Design review of an antibody Fv against a Brevundimonas DUF4376 protein

The target was a DUF4376 domain-containing protein from Brevundimonas, with this sequence: MPLTLNDALLAPGHPFTVGDIQYPANVLDLWPRADLEALGLVWVDPPADPEPTLEEAKTAARASVRAKRWESHIVVTFNGVAFASDDTAATRLVAAISARQIAQAMGLEAATATAGWEAKDGAMVPMTLNDQRGLLLAGVAKTQAAFNRQAELMGEIDAAETVEAVNAIDQDTGWPE

The starting Fv, numbered sequentially along each chain, was: VH: EVQLVQSGAEVKKPGASVKVSCKASGYNITTALMYWVRQAPGQGLEWIGEIDPKDGETNFNEKFKSRATLTVDTSTSTAYLELSSLRSEDTAVYYCARKGLDDYWGQGTLVTVSS VL: DIQMTQSPSSLSASVGDRVTITCKASQNIWTSLAWFQQKPGKAPKGLIRSASSLQSGVPSRFSGSGSGTDFTLTISSLQPEDFATYYCQQYDDPPATFGQGTKVEIK

Predicted complex (target, then binder):
């Protein structure tokens, strides 16, 4: 906490004067609080942080909306099981689907064959090619809904003309479930 | 190069069984599914079932499931279709076929069921 | 079971004609569709797999398109050797059902 003398903020690391007596700077670090108070030193709260500018508030709001969008679609429930549906998971799933389409067209694998796919809880779920296609579409639909909601909120942020309007935007609803 | 050669024509009485063979050459029979199709005179193609020669797993058209058996003898590179409790409507040409980059079909086996 | 319905059941055409055959699945089969050609007394011959991928040695006048439930085989300029019966087959879910066939005859 900053320290004042006669309502003036003391510069840390500098000597100060009370009456005709100059005190070395290390007195502020070494003396008990009671002795400092007896000199007339007063502990004060630091100044409040400045209010954000409109552009600072918008930048913070946009970052918050992007984070909520991310959280709203990185997991998808498919057939009662939660799976990762972030970009990395979607890429792996597309690769698996593509390879299995080729294998089935070439007769290397039956349509009923299953491959284990890791759920969010670490369980290996047996999935046919069509199960994996269903999972991909569920994740894509959720992701698209999340980006559509983000675009709506970004439009509201862009249109806001005051910090109060930015802070009134409801960022917590309208995300895919 | 790839060939599927089937056994010869059969004449059977109602209630009998037939076993059609399909000998594969020019590839390793365990590398691809083998499937069976039949065609009654003047009719279209009807899928009977398929077998994975690696593990013997099968899938059947429900119409045949109770009467059809598919097997593969990997030591002789030969697939078999056995159809029991034959009826006159089972009269058809029976084909074996393999998927791959290209499809390969046997020449067909005529099975005639008559009293 | 997935029903496969071909249209038309037969058609008459002249050499050089563009021929279009359609195949409709009773449910989504993605692109798990093959086309076959069969001439009298012969085994079927595979033309197309995965809805649109030509098999080896199949002339480029043959093409396939579609996904989901609606599929098309096109012969861009019919040749004398193309007079045959054509079948579609789905392989998305057993049984791997065929369409009823489309007979292409000389006009």
């Amino acid at each position: 906490m900053p320290l004042t003398l006669n309502d003036a903020l003391l510069a840390p690391g500098h000597p100060f004067t009370v009456g005709d007596i100059q005190y070395p700077a290390n007195v502020l670090d070494l003396w008990p609080r009671a002795d400092l108070e007896a000199l007339g030193l007063v502990w004060v709260d630091p100044p409040a942080d400045p209010e954000p500018t409109l552009e600072e508030a918008k930048t913070a709001a946009r970052a918050s909306v992007r984070a909520k969008r991310w959280e709203s679609h990185i997991v998808v429930t498919f057939n009662g099981v939660a799976f990762a549906s972030d970009d990395t998971a979607a890429t792996r799933l597309v690769a698996a689907i593509s390879a299995r389409q080729i294998a089935q067209a070439m007769g290397l694998e039956a349509a009923t064959a299953t491959a284990g796919w890791e759920a969010k809880d670490g369980a290996m779920v047996p999935m046919t090619l069509n199960d994996q296609r269903g999972l991909l579409l569920a994740g894509v639909a959720k992701t698209q809904a999340a980006f559509n909601r983000q675009a709506e909120l970004m439009g509201e942020i862009d249109a806001a003309e005051t910090v109060e309007a930015v802070n009134a935007i409801d960022q917590d609803t309208g995300w895919p479930e | 190069e790839v060939q599927l050669v089937q056994s010869g024509a059969e004449v059977k009485k109602p209630g009998a069984s037939v076993k059609v063979s399909c000998k594969a050459s020019g590839y390793n029979i365990t590398t691809a599914l083998m499937y069976w199709v039949r065609q009654a005179p003047g009719q279209g193609l009807e899928w009977i079932g398929e077998i994975d020669p690696k593990d013997g797993e099968t899938n059947f058209n429900e119409k045949f499931k109770s009467r059809a058996t598919l097997t593969v003898d990997t030591s002789t590179s030969t697939a078999y279709l056995e159809l029991s409790s034959l009826r006159s409507e089972d009269t058809a040409v029976y084909y074996c076929a393999r998927k791959g980059l290209d499809d390969y079909w046997g020449q067909g086996t005529l099975v005639t069921v008559s009293s | 079971d997935i029903q496969m319905t071909q249209s038309p059941s037969s058609l008459s055409a002249s050499v050089g004609d563009r021929v279009t055959i359609t195949c409709k699945a009773s449910q989504n089969i993605w692109t798990s569709l093959a086309w076959f050609q069969q001439k009298p007394g012969k085994a079927p011959k595979g033309l197309i797999r995965s809805a649109s991928s030509l098999q080896s040695g199949v002339p480029s006048r043959f093409s396939g398109s579609g996904s989901g439930t609606d599929f098309t085989l096109t012969i861009s300029s019919l040749q004398p050797e193309d007079f045959a019966t054509y079948y579609c087959q789905q392989y998305d879910d057993p049984p791997a059902t065929f369409g009823q066939g489309t007979k292409v005859e000389i006009k």

All structures and binding effects described here were predicted, and none was measured.

The first candidate carried VL Pro94→Ile, which left the predicted grip on the target as it was. The proline, in CDR-L3, rested against Thr112 in a target loop, and isoleucine did the same. Either nonpolar side chain apparently served for this contact. The starting design remained the parent.

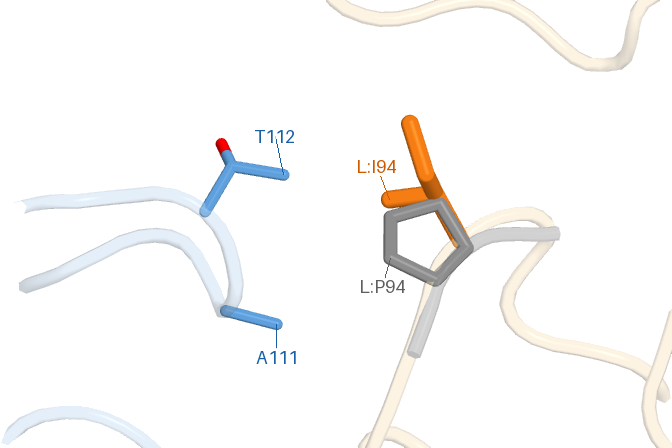
VL Pro94→Ile is shown near target Ala111 and Thr112, with the old side chain in gray, the new one in orange and the target's residues in blue. Dashes in these pictures mark polar contacts in a single prediction; a bond that most other predictions lack is treated as absent in the text.

Under VL Asp92→Thr, the modelled interface became weaker. In the parent, this CDR-L3 aspartate formed a hydrogen bond with target Asn130 and a salt bridge with target Arg133, both on a helix. The candidate could not be placed reliably, so its contacts were unknown. Threonine branches close to the backbone and may have fitted poorly beside that helix. The mutation was dropped.

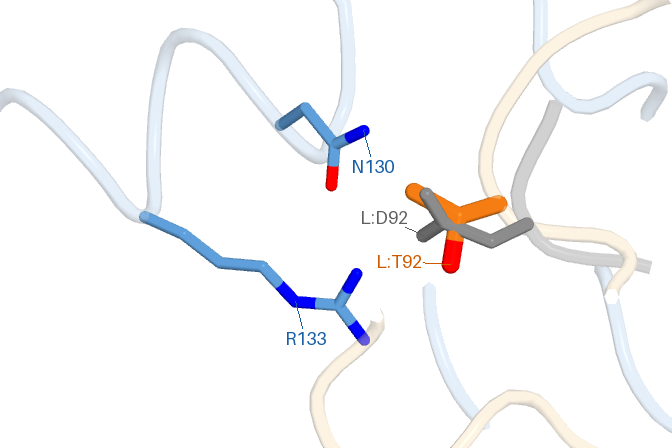
VL Asp92→Thr is shown with target Asn130 and Arg133.

Combining VH Lys99→Ala with VL Tyr91→Trp gave a loss in predicted affinity. The CDR-H3 lysine had lain against target Gly107, and the CDR-L3 tyrosine against target Ala105. No dependable pose emerged. The larger tryptophan ring may have crowded the target helix, but this candidate could not separate the two mutations, and neither was kept.

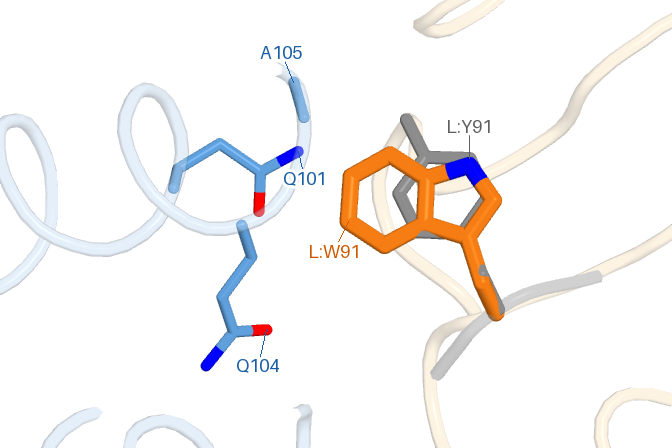
VL Tyr91→Trp is shown with target Gln101, Gln104 and Ala105.

The candidate with VH Gly100→Pro and VL Trp30→Tyr was predicted to perform worse than the parent. The backbone of the CDR-H3 glycine had formed a hydrogen bond with that of target Met106. The CDR-L1 tryptophan had bonded to target Asn130 while lying across Arg133 and Leu137 on the same helix. Proline restricts the backbone and lacks an amide hydrogen, and tyrosine covers less surface than tryptophan, so either could have been responsible. The pose was too uncertain to tell, and the parent stood.

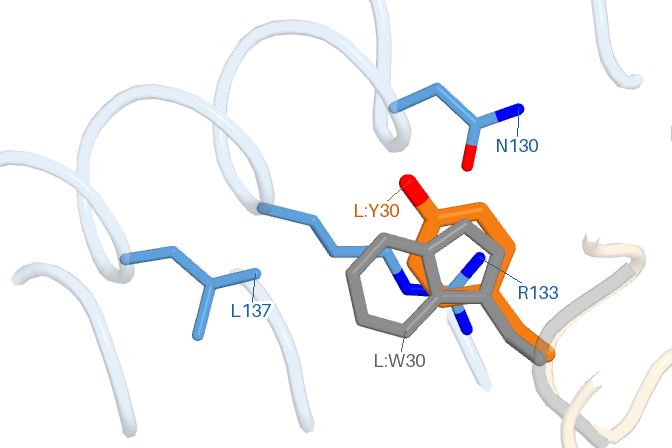
VL Trp30→Tyr is laid onto the parent's pose beside target Asn130, Arg133 and Leu137.

With VH Ala32→Asn and VL Asp92→Ser swapped in, the Fv ended up a stronger predicted binder. In CDR-H1, the alanine had only grazed target Gly107, whereas asparagine reached the backbone of target Met106 with a hydrogen bond. The VL serine gave up the salt bridge to target Arg133 but bonded to target Asn130 through both backbone and side chain. VH Lys99 also gained contact with target Ala105. The added hydrogen bonds plausibly outweighed the lost charge pair, though neither mutation could be credited alone. This candidate became the parent.

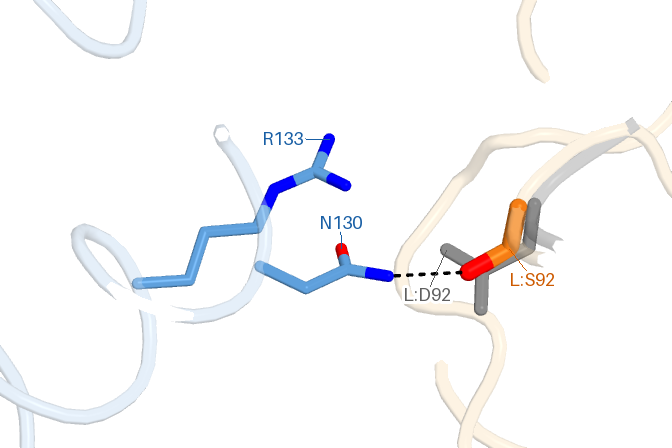
VL Asp92→Ser is shown with target Asn130 and Arg133.

The new parent was altered by VH Thr31→Ile and VL Tyr91→Phe, and its computed grip stayed about the same. Isoleucine in CDR-H1 skimmed target Gly107 and Leu108, as threonine had. Phenylalanine kept the contact with target Ala105 and extended it to Gln104, while VL Ser50 gained a hydrogen bond to target Gln101. The tyrosine hydroxyl thus seemed dispensable, but the extra contacts brought no clear benefit, and neither mutation was carried forward.

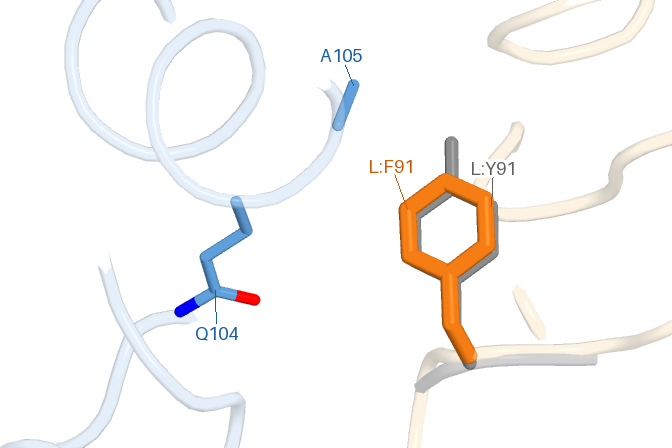
VL Tyr91→Phe is shown with target Gln104 and Ala105.

Under VH Thr31→Ala and VH Asn59→Leu, the predicted interface became far weaker. In the parent, the threonine only brushed target Gly107 and Leu108, and the CDR-H2 asparagine only brushed target Ala110 and Thr112. Such light contacts did not explain so large a loss, and the candidate had no trustworthy pose. The asparagine had bonded to target Thr112 in the starting design, so its surroundings may have favored a polar group over leucine. Both mutations were discarded.

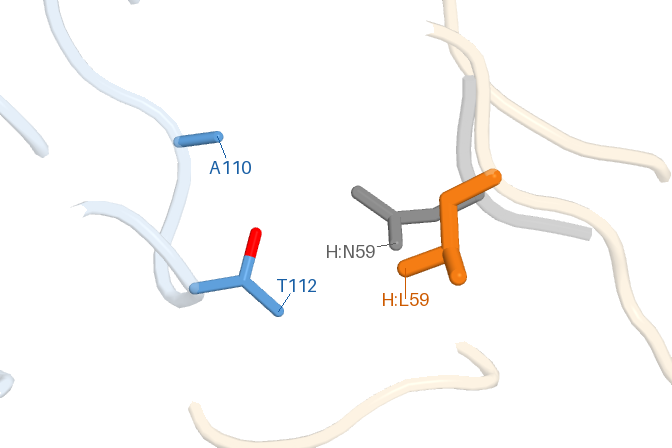
VH Asn59→Leu is laid onto the parent's pose beside target Ala110 and Thr112.

Pairing VH Asn59→Thr with VL Asp93→Glu gave a predicted affinity level with the parent's. Threonine retained a faint contact with target Thr112. In CDR-L3, the aspartate's hydrogen bond to target Asn130 gave way to a glancing contact between glutamate and target Ala111. That bond therefore appeared inessential, and a small polar residue seemed acceptable at VH position 59. The parent was unchanged.

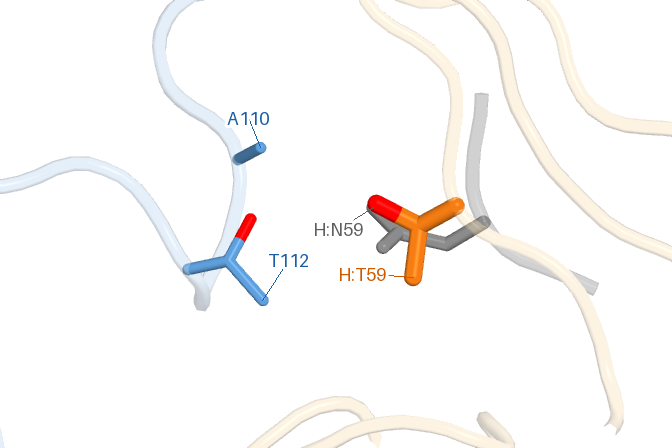
VH Asn59→Thr is shown with target Ala110 and Thr112.

The candidate carrying VH Asn32→Gly and VL Arg49→Ile performed on par with the parent in the predictions. Glycine lost the hydrogen bond to target Met106 and made only slight contact with target Gly107 and Leu108, and VH Lys99 no longer leaned on target Ala105. Meanwhile, the isoleucine in the VL framework settled against that alanine, which arginine had scarcely reached. Better nonpolar packing may have offset the lost bond, or both effects may have been small. Neither mutation was adopted.

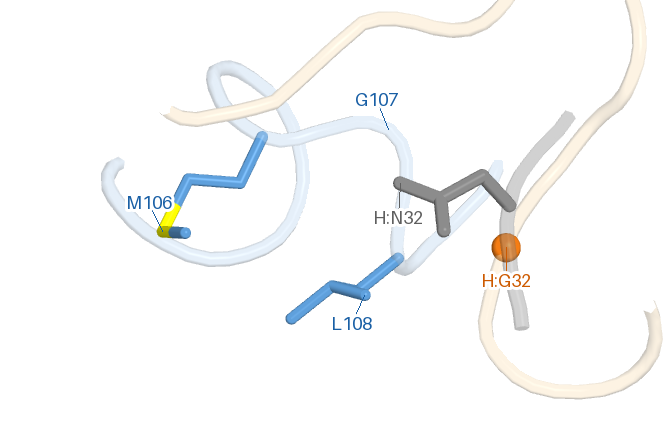
VH Asn32→Gly is shown with target Met106, Gly107 and Leu108.

Swapping in VH Asn32→Ala and VL Ala96→Gln produced a far weaker predicted binder. Alanine could not supply the asparagine's hydrogen bond to target Met106, while VL Ala96, in CDR-L3, had made no consistent target contact. No reliable pose was available. Since the starting design had accommodated alanine at VH position 32, and the previous candidate glycine, the lost bond seemed an incomplete explanation. The larger glutamine may have disturbed its own loop or the packing between VH and VL. The parent was retained.

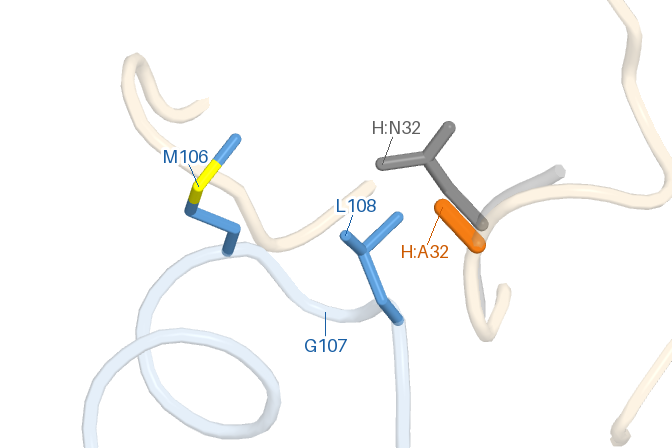
VH Asn32→Ala is laid onto the parent's pose beside target Met106, Gly107 and Leu108.

The Fv was next altered by VH Leu33→Arg alone, which greatly loosened its predicted grip. This CDR-H1 leucine had nestled against target Gly107 and Ala110 and shared a backbone hydrogen bond with the glycine. The candidate's contacts could not be established, but a long, charged side chain probably suited this close, nonpolar fit badly and may have pulled the backbones apart. Leucine stayed.

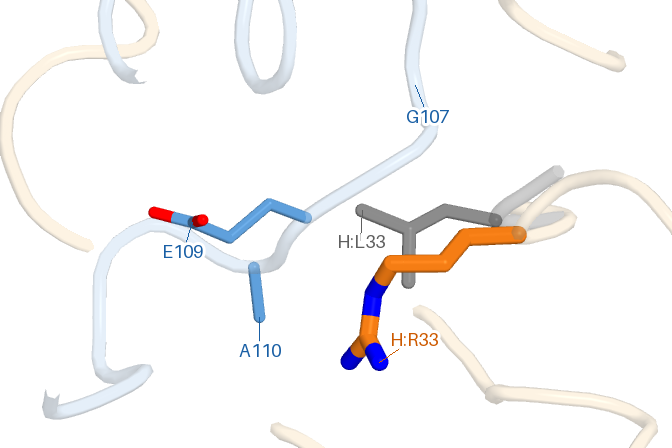
VH Leu33→Arg is shown with target Gly107, Glu109 and Ala110.

VH Thr31→Ser together with VH Lys99→Ala gave a gain in predicted affinity. Serine only grazed target Leu108, and alanine traded the lysine's packing against target Ala105 and Gly107 for light contact with Met106 and Gly107. The contacts did not account for the gain. Removing lysine may have avoided the cost of partly burying a charge, although the serine's share was unknown. The result also pointed toward VL Trp91 as the likelier problem in the earlier candidate containing VH Ala99. Both mutations passed into the new parent.

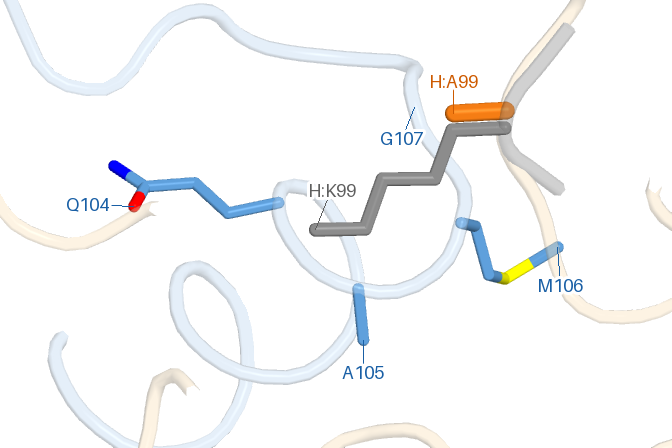
VH Lys99→Ala is shown with target Gln104, Ala105, Met106 and Gly107.

Under VL Ser32→Asp, the modelled interface became far stronger. The CDR-L1 serine had hardly reached target Arg133, whereas aspartate formed a salt bridge with it. That arginine had lost its earlier acidic partner when VL Asp92 was replaced, and pairing its charge again, next to VL Trp30, was the likely source of the improvement. As the only mutation, the aspartate could take the credit, and this candidate became the parent.

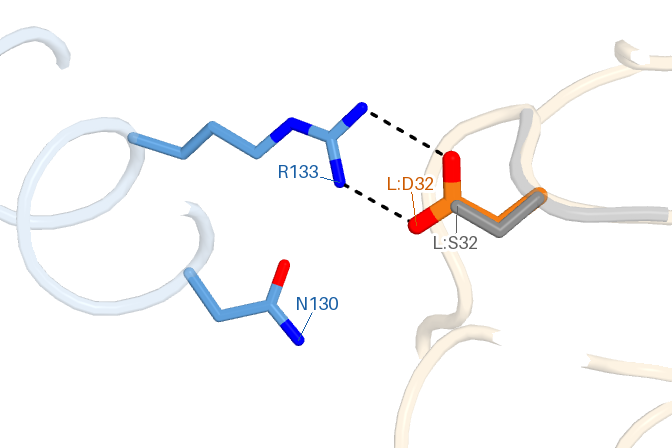
VL Ser32→Asp is shown with target Asn130 and Arg133.

The candidate with VH Glu50→Asn and VL Asp32→Gly was computed to perform far worse than the parent. Glycine removed the carboxylate that paired with target Arg133, while the CDR-H2 glutamate had been in only marginal contact with target Ala110. Given the preceding result, the missing salt bridge was the likelier cause, but the pose was unresolved and the VH mutation could have contributed. Neither was kept.

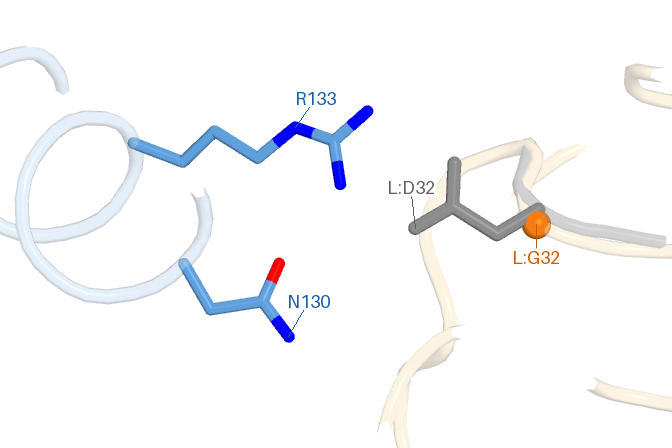
VL Asp32→Gly is laid onto the parent's pose beside target Asn130 and Arg133.

With VH Ala99→Pro and VL Ser92→Asp swapped in, the Fv was expected to bind much like the parent. Proline touched target Met106 and Gly107 as lightly as alanine had. The aspartate kept both hydrogen bonds to target Asn130 and added a salt bridge to target Arg133, but VL Trp30 lost its own bond to that asparagine. A second acid may have offered little once VL Asp32 already engaged the arginine. The parent stayed in place.

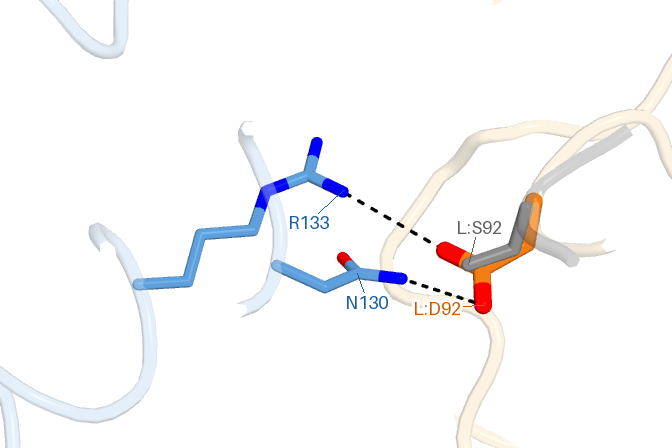
VL Ser92→Asp is shown with target Asn130 and Arg133.

The best design overall carried VH Thr31→Ser, Ala32→Asn and Lys99→Ala, with VL Ser32→Asp and Asp92→Ser. It was predicted to bind far better than the starting design, and its interface was modelled with moderate confidence. Its sequence was: VH: EVQLVQSGAEVKKPGASVKVSCKASGYNITSNLMYWVRQAPGQGLEWIGEIDPKDGETNFNEKFKSRATLTVDTSTSTAYLELSSLRSEDTAVYYCARAGLDDYWGQGTLVTVSS VL: DIQMTQSPSSLSASVGDRVTITCKASQNIWTDLAWFQQKPGKAPKGLIRSASSLQSGVPSRFSGSGSGTDFTLTISSLQPEDFATYYCQQYSDPPATFGQGTKVEIK

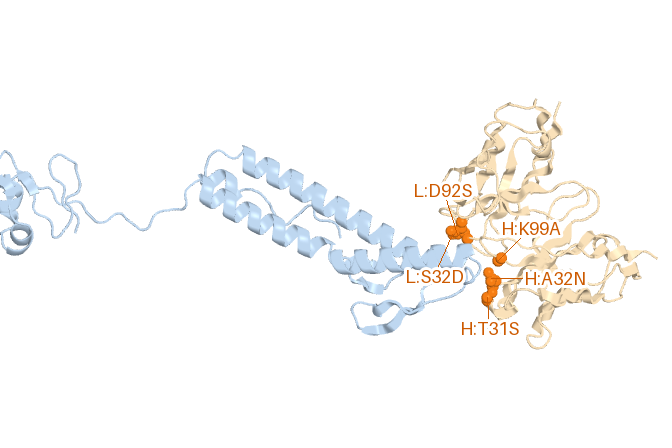
The whole final complex is shown with the target in pale blue, the binder in pale orange and the side chains that differ from the start as orange spheres.

The predictions favored a binder that engaged two patches of the target. On the target helix bearing Asn130, Arg133 and Leu137, the clearest preference was for aspartate at VL position 32 to pair with the arginine. VL Trp30 supplied a broad aromatic face and a hydrogen bond beside it. VL position 92 bonded to target Asn130 as either serine or aspartate, while threonine there was disfavored.

Along the target stretch from Ala105 to Thr112, the predictions favored nonpolar packing and hydrogen bonds to the backbone. VH Leu33 held target Gly107 and Ala110, VH Leu101 lay against target Met106, and VH Asn32 bonded to that methionine's backbone, although this bond appeared replaceable. Suitable supporting residues were an uncharged alanine or proline at VH 99, a polar asparagine or threonine at VH 59, tyrosine or phenylalanine at VL 91, and proline or isoleucine at VL 94. Arginine at VH 33 was the clearest thing to avoid. VH Asn50, Leu59 and Pro100 and VL Tyr30, Gly32, Trp91 and Gln96 also warranted caution, though each was tested only as half of a pair that lowered predicted affinity.